Client: What is the target, and where does the binder sit?

Consultant: It is phosphoribosylpyrophosphate synthetase from Saprospirales, possibly just one domain. The site spans strands, a helical stretch and nearby loops, including the N-terminus.

Client: Here is the target sequence: MKLSKYRTMVDALNKLSQKGYKNGFKLRDKFLESLGSGKKYRPEDLCIVEYHRFEGETNPSDMSVVFALRSKNGEKGTVVSSYGTYANMSLISFLDKVKIQDRTAVAGK

And here is the starting minibinder, 91 residues long: NEEERISEREARRLLARAARLLEEPNEDSVREASRLLYRVFEYGAITAAQIKDFQRRVRAAMARHPHLAPLLNEVKLDLFVMLVDVIQERR

Predicted starting complex, target first:
């Protein structure tokens, strides 16, 4: 698996924001809710555009992943997943159902 | 790392072993399965279909062994990230 070309998660989030991924999403029950628009999305409403993986600076085994998501209605946003907690199980189960954008289909993004 | 590249035959053998380790898992067998999956992903070749098969196997293992869920959940996240890499890079 590839580490992000960005040095920190903050740098990656800033760059993603410049690409239109301005909103954080948060899992609410069985939906990802946009913290910007307030809209709620089921897994079938979203696709994974890219990810960025980071190791912890103090402990390299403290890994996290930022996912860039696009919705059917055109909203772009991000969600962060970390390893090693029960709190992430529901989020990872949600993401497992989300389709992945084909790299050759990203023209015009 | 080119000096540790894995032939197609060795990759299939390692994946078959990983699958068996997830059938009746314990903490050690899950960690070993994860290590084998990483090794095939980094130094060999794994297809989207194979990754999806392992996603199904991990979900089944989590349902049967809830006490292993934190460890299996890490494997689940890794498999999803591997799948993104394979689909977007056409591995």
């Amino acid at each position: 698996m590839k580490l992000s070309k960005y040095r920190t998660m903050v740098d990656a989030l800033n760059k993603l924001s410049q690409k239109g991924y301005k909103n954080g999403f948060k899992l609410r029950d069985k939906f990802l809710e946009s913290l910007g628009s307030g809209k709620k999305y089921r897994p079938e409403d979203l696709c994974i555009v890219e990810y960025h993986r980071f190791e912890g600076e103090t402990n390299p085994s403290d890994m996290s992943v930022v996912f860039a998501l696009r919705s059917k209605n055109g909203e772009k946003g991000t969600v962060v997943s970390s390893y090693g907690t029960y709190a992430n199980m529901s989020l990872i189960s949600f993401l497992d159902k989300v389709k992945i954008q084909d790299r050759t289909a990203v023209a015009g993004k | 790392n080119e000096e540790e590249r894995i032939s197609e035959r060795e990759a299939r053998r390692l994946l078959a072993r990983a699958a068996r380790l997830l059938e009746e898992p314990n903490e050690d067998s899950v960690r070993e399965a994860s290590r084998l999956l990483y090794r095939v992903f980094e130094y060999g070749a794994i297809t989207a279909a194979q990754i999806k098969d392992f996603q199904r196997r991990v979900r089944a293992a989590m349902a049967r062994h809830p006490h292993l869920a934190p460890l299996l959940n890490e494997v689940k996240l890794d498999l999803f990230v591997m799948l993104v890499d394979v689909i977007q890079e056409r591995r």

Consultant: Its fourth helix makes most of the contacts. All structures and outcomes here are computed predictions, not laboratory measurements. Each step alters the baseline, meaning the best binder so far.

Client: The first substitution is K76R. In helix 4, Lys76 lies against the target's Ile92 and Asp96 and hydrogen-bonds to Ser93.

Consultant: Predicted affinity is higher, so Arg76 joins the baseline. It keeps Ile92 and Ser93, hydrogen-bonds to the target's Met89 backbone and forms a salt bridge with Asp96, which loses its bonds to binder Gln55 and Arg59. Arginine's broad charged tip probably links these sites better.

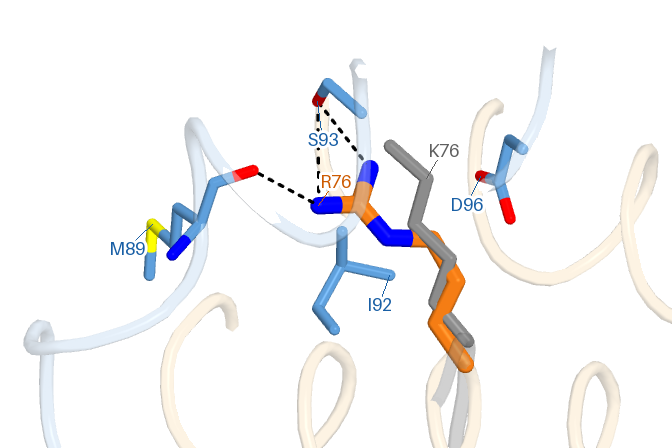
K76R beside target Met89, Ser93 and Asp96, with the old side chain gray, the new one orange and target residues blue. Only one of the repeated predictions is pictured each time, with dashes for its possible hydrogen bonds; only those that persist from model to model count as bonds in the text.

Client: What about L77A? Leu77 nestles among the target's Phe67, Tyr83 and Ile92.

Consultant: That ranks far worse, and no reliable binding arrangement emerges. Alanine is probably too small to fill this hydrophobic patch.

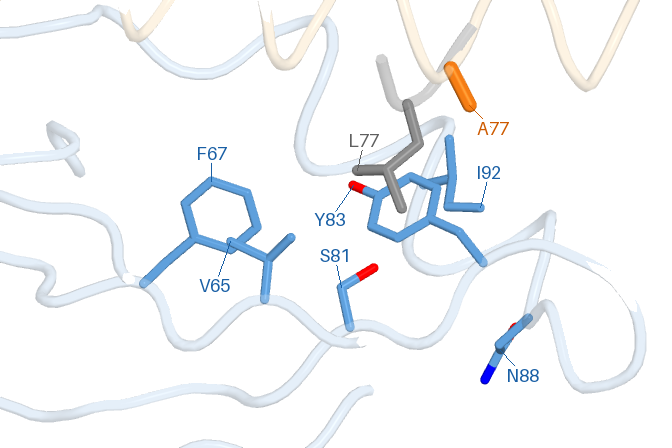
L77A with target Phe67, Tyr83 and Ile92.

Client: And D78W? Asp78 touches the target's Met1 and Tyr83, hydrogen-bonding to the latter.

Consultant: This is expected to be a much weaker binder. Tryptophan reaches target Ser61 and Met63 and keeps Met1, but holds Tyr83 only through a backbone hydrogen bond, while binder Tyr38 leaves Met1. The bulky ring may disturb a spot suited to a small polar group.

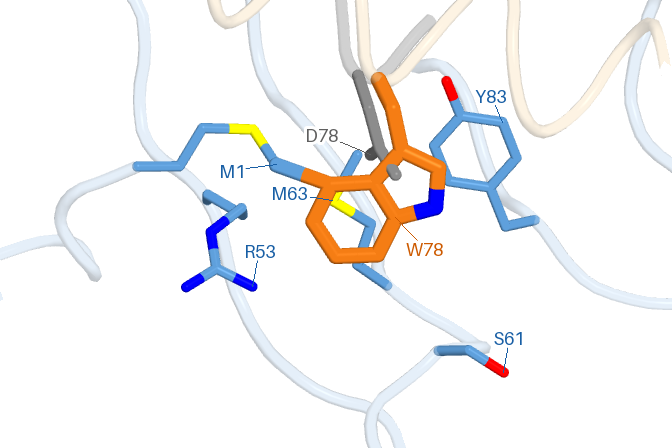
D78W with target Met1, Ser61, Met63 and Tyr83.

Client: N73G removes a side chain that rests on the target's Met89.

Consultant: It is predicted to be neutral, so Asn73 stays. Glycine only grazes target Asn88, but binder Met62 now meets Met89, perhaps compensating.

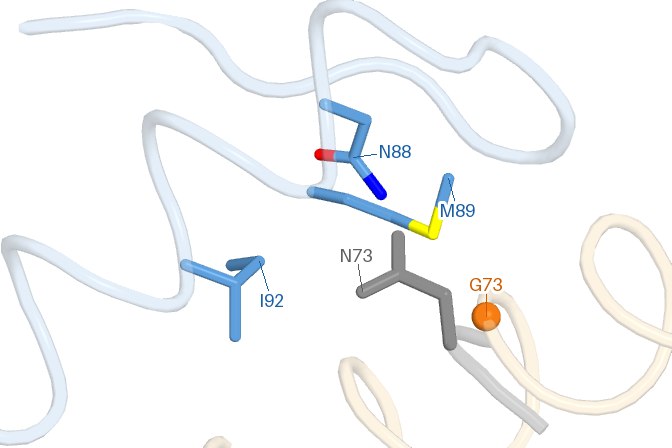
N73G with target Asn88 and Met89.

Client: How does D85N fare? Asp85 lies against the target's Tyr51 and hydrogen-bonds to it.

Consultant: The modelled interaction gets much weaker. Asparagine keeps both interactions, so the local contacts don't explain it. The lost negative charge may matter, with the target's N-terminus and Lys2 nearby.

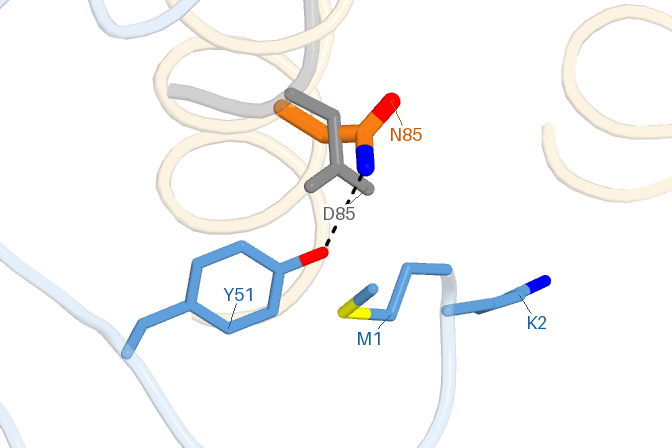
D85N with target Met1, Lys2 and Tyr51.

Client: R76E reverses the charge of the arginine touching the target's Met89, Ile92, Ser93 and Asp96.

Consultant: It ranks worse, and Arg76 remains. Glutamate retains only Ile92, although binder Arg59 recovers its salt bridge to Asp96. That target aspartate probably repels glutamate, consistent with both lysine and arginine doing better.

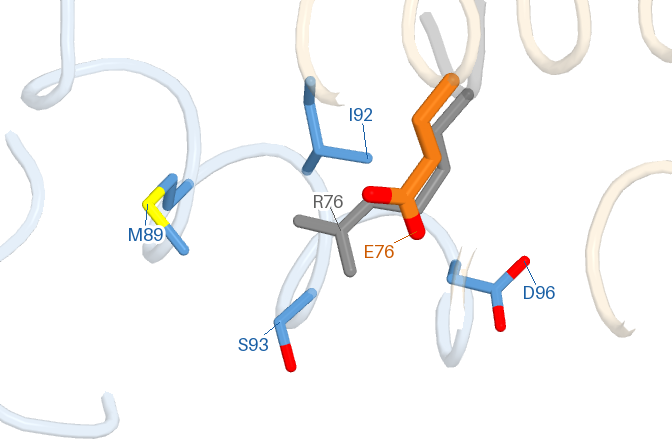
R76E with target Met89, Ile92, Ser93 and Asp96.

Client: Take Q88F. Gln88, at the end of helix 4, hydrogen-bonds to the target backbone at Val49 and Gln101 and leans on Ile100.

Consultant: That is predicted to be strongly deleterious, leaving no dependable picture of the complex. Phenylalanine's ring cannot make the amide's hydrogen bonds, which is the likely cost.

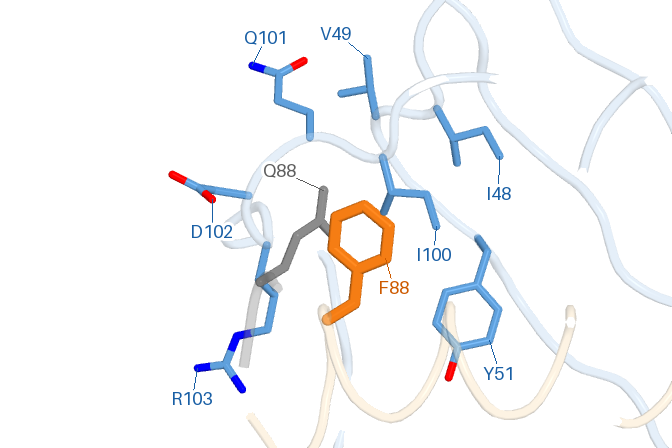
Q88F with target Val49, Ile100 and Gln101.

Client: V84I adds a carbon where Val84 meets the target's Tyr51 and Ile100.

Consultant: The design is expected to be a stronger binder, and Ile84 enters the baseline. It keeps both partners and reaches target Phe67, while binder Phe80 loses Ile100. Isoleucine seems to fill spare hydrophobic space while preserving valine's branching near the backbone.

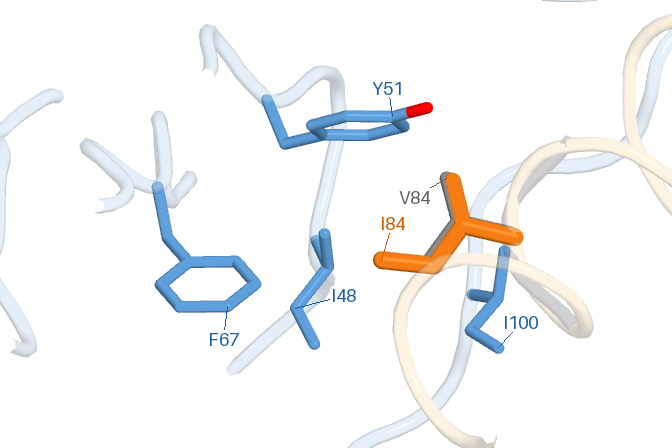
V84I with target Tyr51, Phe67 and Ile100.

Client: What does L77S do? In this baseline, Leu77 contacts the target's Val65, Phe67, Tyr83 and Ile92.

Consultant: Predicted affinity is far lower. Serine touches only Tyr83, and binder Glu74 shifts from target Tyr83 and Gly84 to Ser61. A new salt bridge between binder Asp78 and target Arg53 doesn't make up for it. As with alanine, missing hydrophobic bulk is the probable cause.

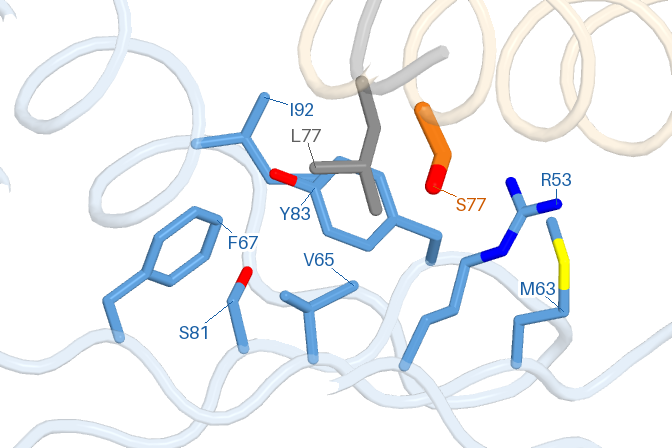
L77S with target Val65, Phe67, Tyr83 and Ile92.

Client: Over in helix 3, Met62 touches the target's Met89. What about M62F?

Consultant: The modelled interaction gets weaker, so methionine stays. Phenylalanine still meets Met89, but binder Ala69 loses that residue and binder Glu74 loses its packing against target Gly84. The rigid ring may nudge neighboring contacts out of place.

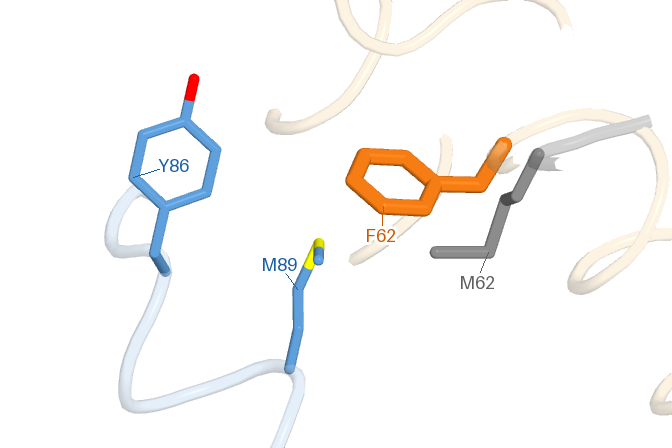
M62F with target Tyr86 and Met89.

Client: L77I reshapes the leucine sitting against the target's Val65, Phe67, Tyr83 and Ile92.

Consultant: It ranks about the same, and Leu77 is retained. Isoleucine keeps Tyr83 and Ile92 but loses Val65 and Phe67. Alongside alanine and serine, this suggests that hydrophobic size matters more here than exact shape.

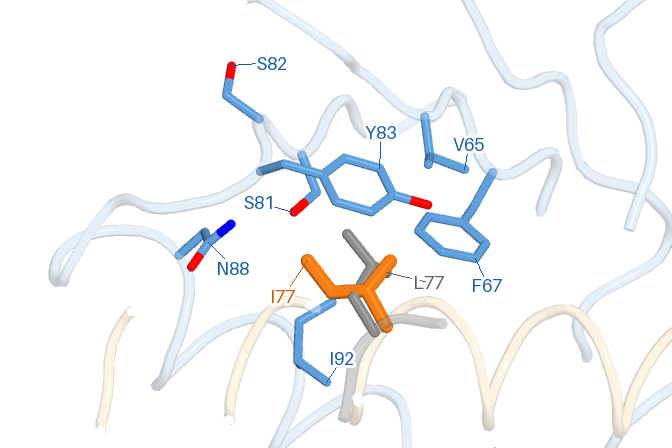
L77I with target Val65, Phe67, Tyr83 and Ile92.

Client: And R59L? Arg59, in helix 3, now only brushes the target's Asp96.

Consultant: Predicted affinity is essentially unchanged, as is the baseline. Leucine finds no lasting partner on the target. With binder Arg76 already pairing with Asp96, Arg59 probably contributes little.

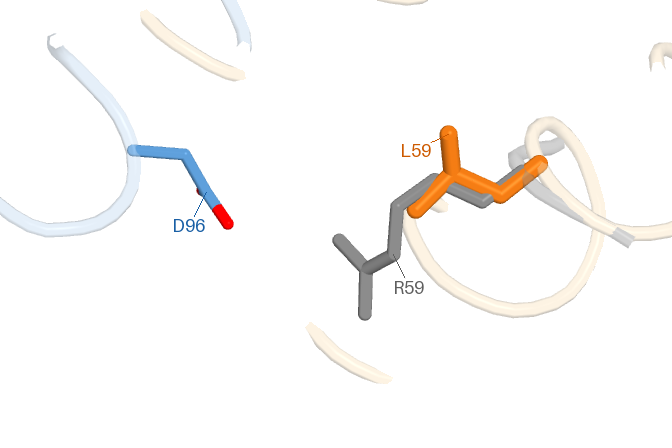
R59L with target Asp96.

Client: I84L moves the branch of the side chain that contacts the target's Tyr51, Phe67 and Ile100.

Consultant: This substitution ranks far worse. Leucine keeps those partners and even adds target Ile48, while binder Glu74 loses its packing against target Gly84. The contacts offer no clear explanation, though valine and isoleucine both branch closer to the backbone, a shape that may fit better.

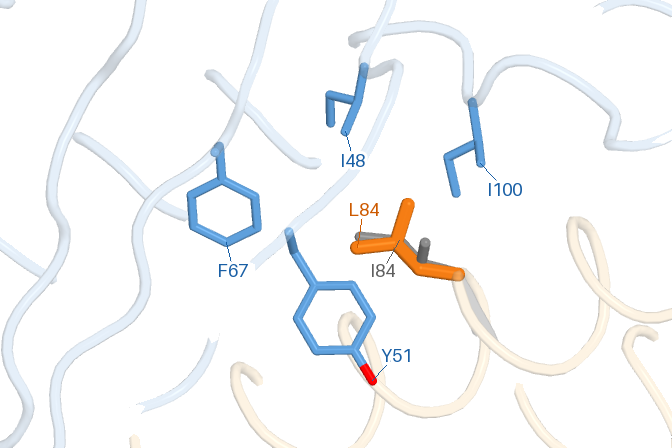
I84L with target Ile48, Tyr51, Phe67 and Ile100.

Client: Q88D puts an acid where glutamine bonds to the target's Val49 and Gln101 backbone and touches Ile100.

Consultant: Expect a much weaker binder. Aspartate forms a salt bridge with target Arg103 but gives up those original contacts. Like phenylalanine, it probably fails to replace an amide that can both donate and accept hydrogen bonds at the right reach.

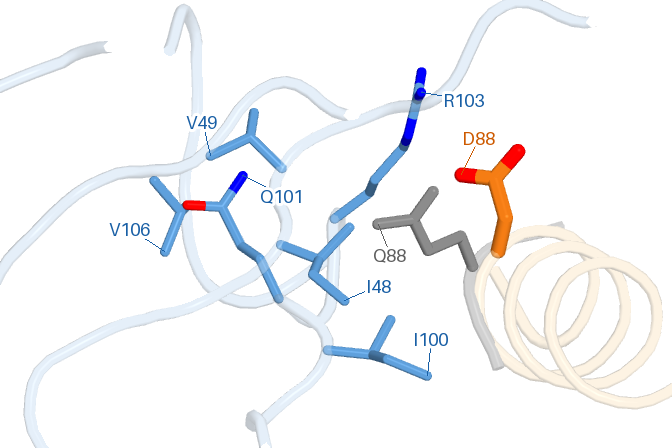
Q88D with target Val49, Gln101 and Arg103.

Client: How about E74L? Glu74, early in helix 4, lies along the target's Tyr83 and Gly84.

Consultant: It is predicted to be deleterious, so Glu74 stays. Leucine keeps Tyr83 but loses Gly84, and binder Val81 loses target Val65. A flexible polar side chain may suit this loop's backbone better.

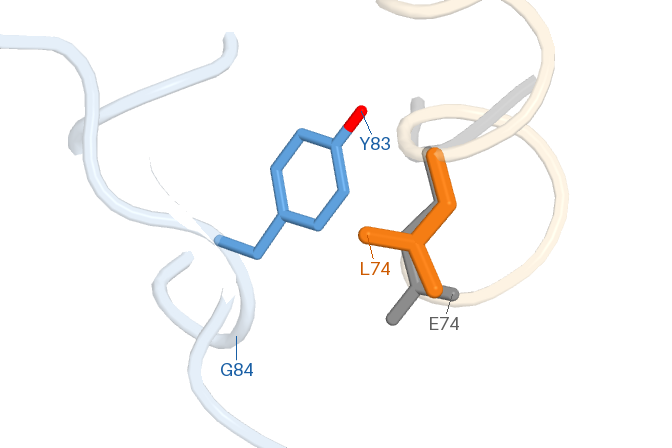
E74L with target Tyr83 and Gly84.

Client: F80L shrinks Phe80, which presses on the target's Ile48, Phe67 and Leu95.

Consultant: The modelled interaction gets stronger, and Leu80 is carried forward. It keeps Phe67 and Leu95, while binder Ile84 takes over the contact with Ile48. The smaller side chain plausibly lets the two neighbors share this hydrophobic surface more comfortably.

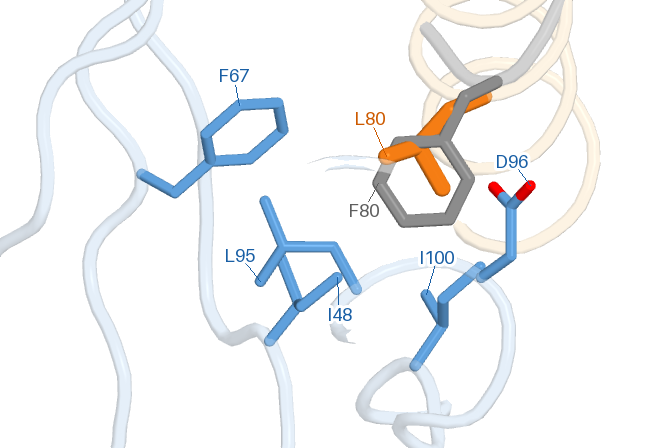
F80L with target Ile48, Phe67 and Leu95.

Client: Which design is best overall?

Consultant: The one combining K76R, V84I and F80L. It ranks far better than the start, with a confidently predicted interface. Its sequence is: NEEERISEREARRLLARAARLLEEPNEDSVREASRLLYRVFEYGAITAAQIKDFQRRVRAAMARHPHLAPLLNEVRLDLLVMLIDVIQERR

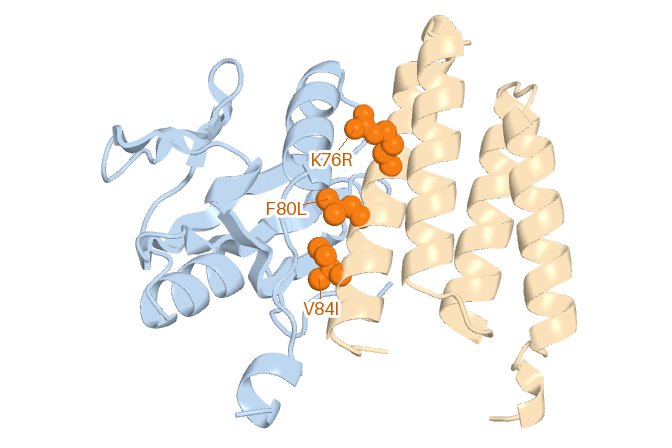
The whole final complex, with the target pale blue, the binder pale orange and side chains that differ from the start as orange spheres.

Client: So what does this target want from a binder?

Consultant: The predictions favor a helix laying well-fitted aliphatic side chains across the target's Ile48, Tyr51, Phe67, Tyr83, Ile92 and Leu95. On the binder, that means leucine or isoleucine at 77, leucine over phenylalanine at 80, and isoleucine at 84. Binder Val81, Leu83 and Ile87 extend this face, though they are untested.

Around it, they favor specific polar partners: binder Arg76 for target Ser93 and Asp96, Glu74 and Asp78 for the target's Tyr83 loop, Asp85 for target Tyr51, and Gln88 for the target backbone at Val49 and Gln101. Binder positions 59 and 73 look more tolerant.

They disfavor small residues at 77, an acid at 76, leucine at 74 or 84, aromatic rings at 62, 78 or 88, aspartate at 88, and removing the charge at 85. An added contact alone is no guarantee of higher predicted affinity.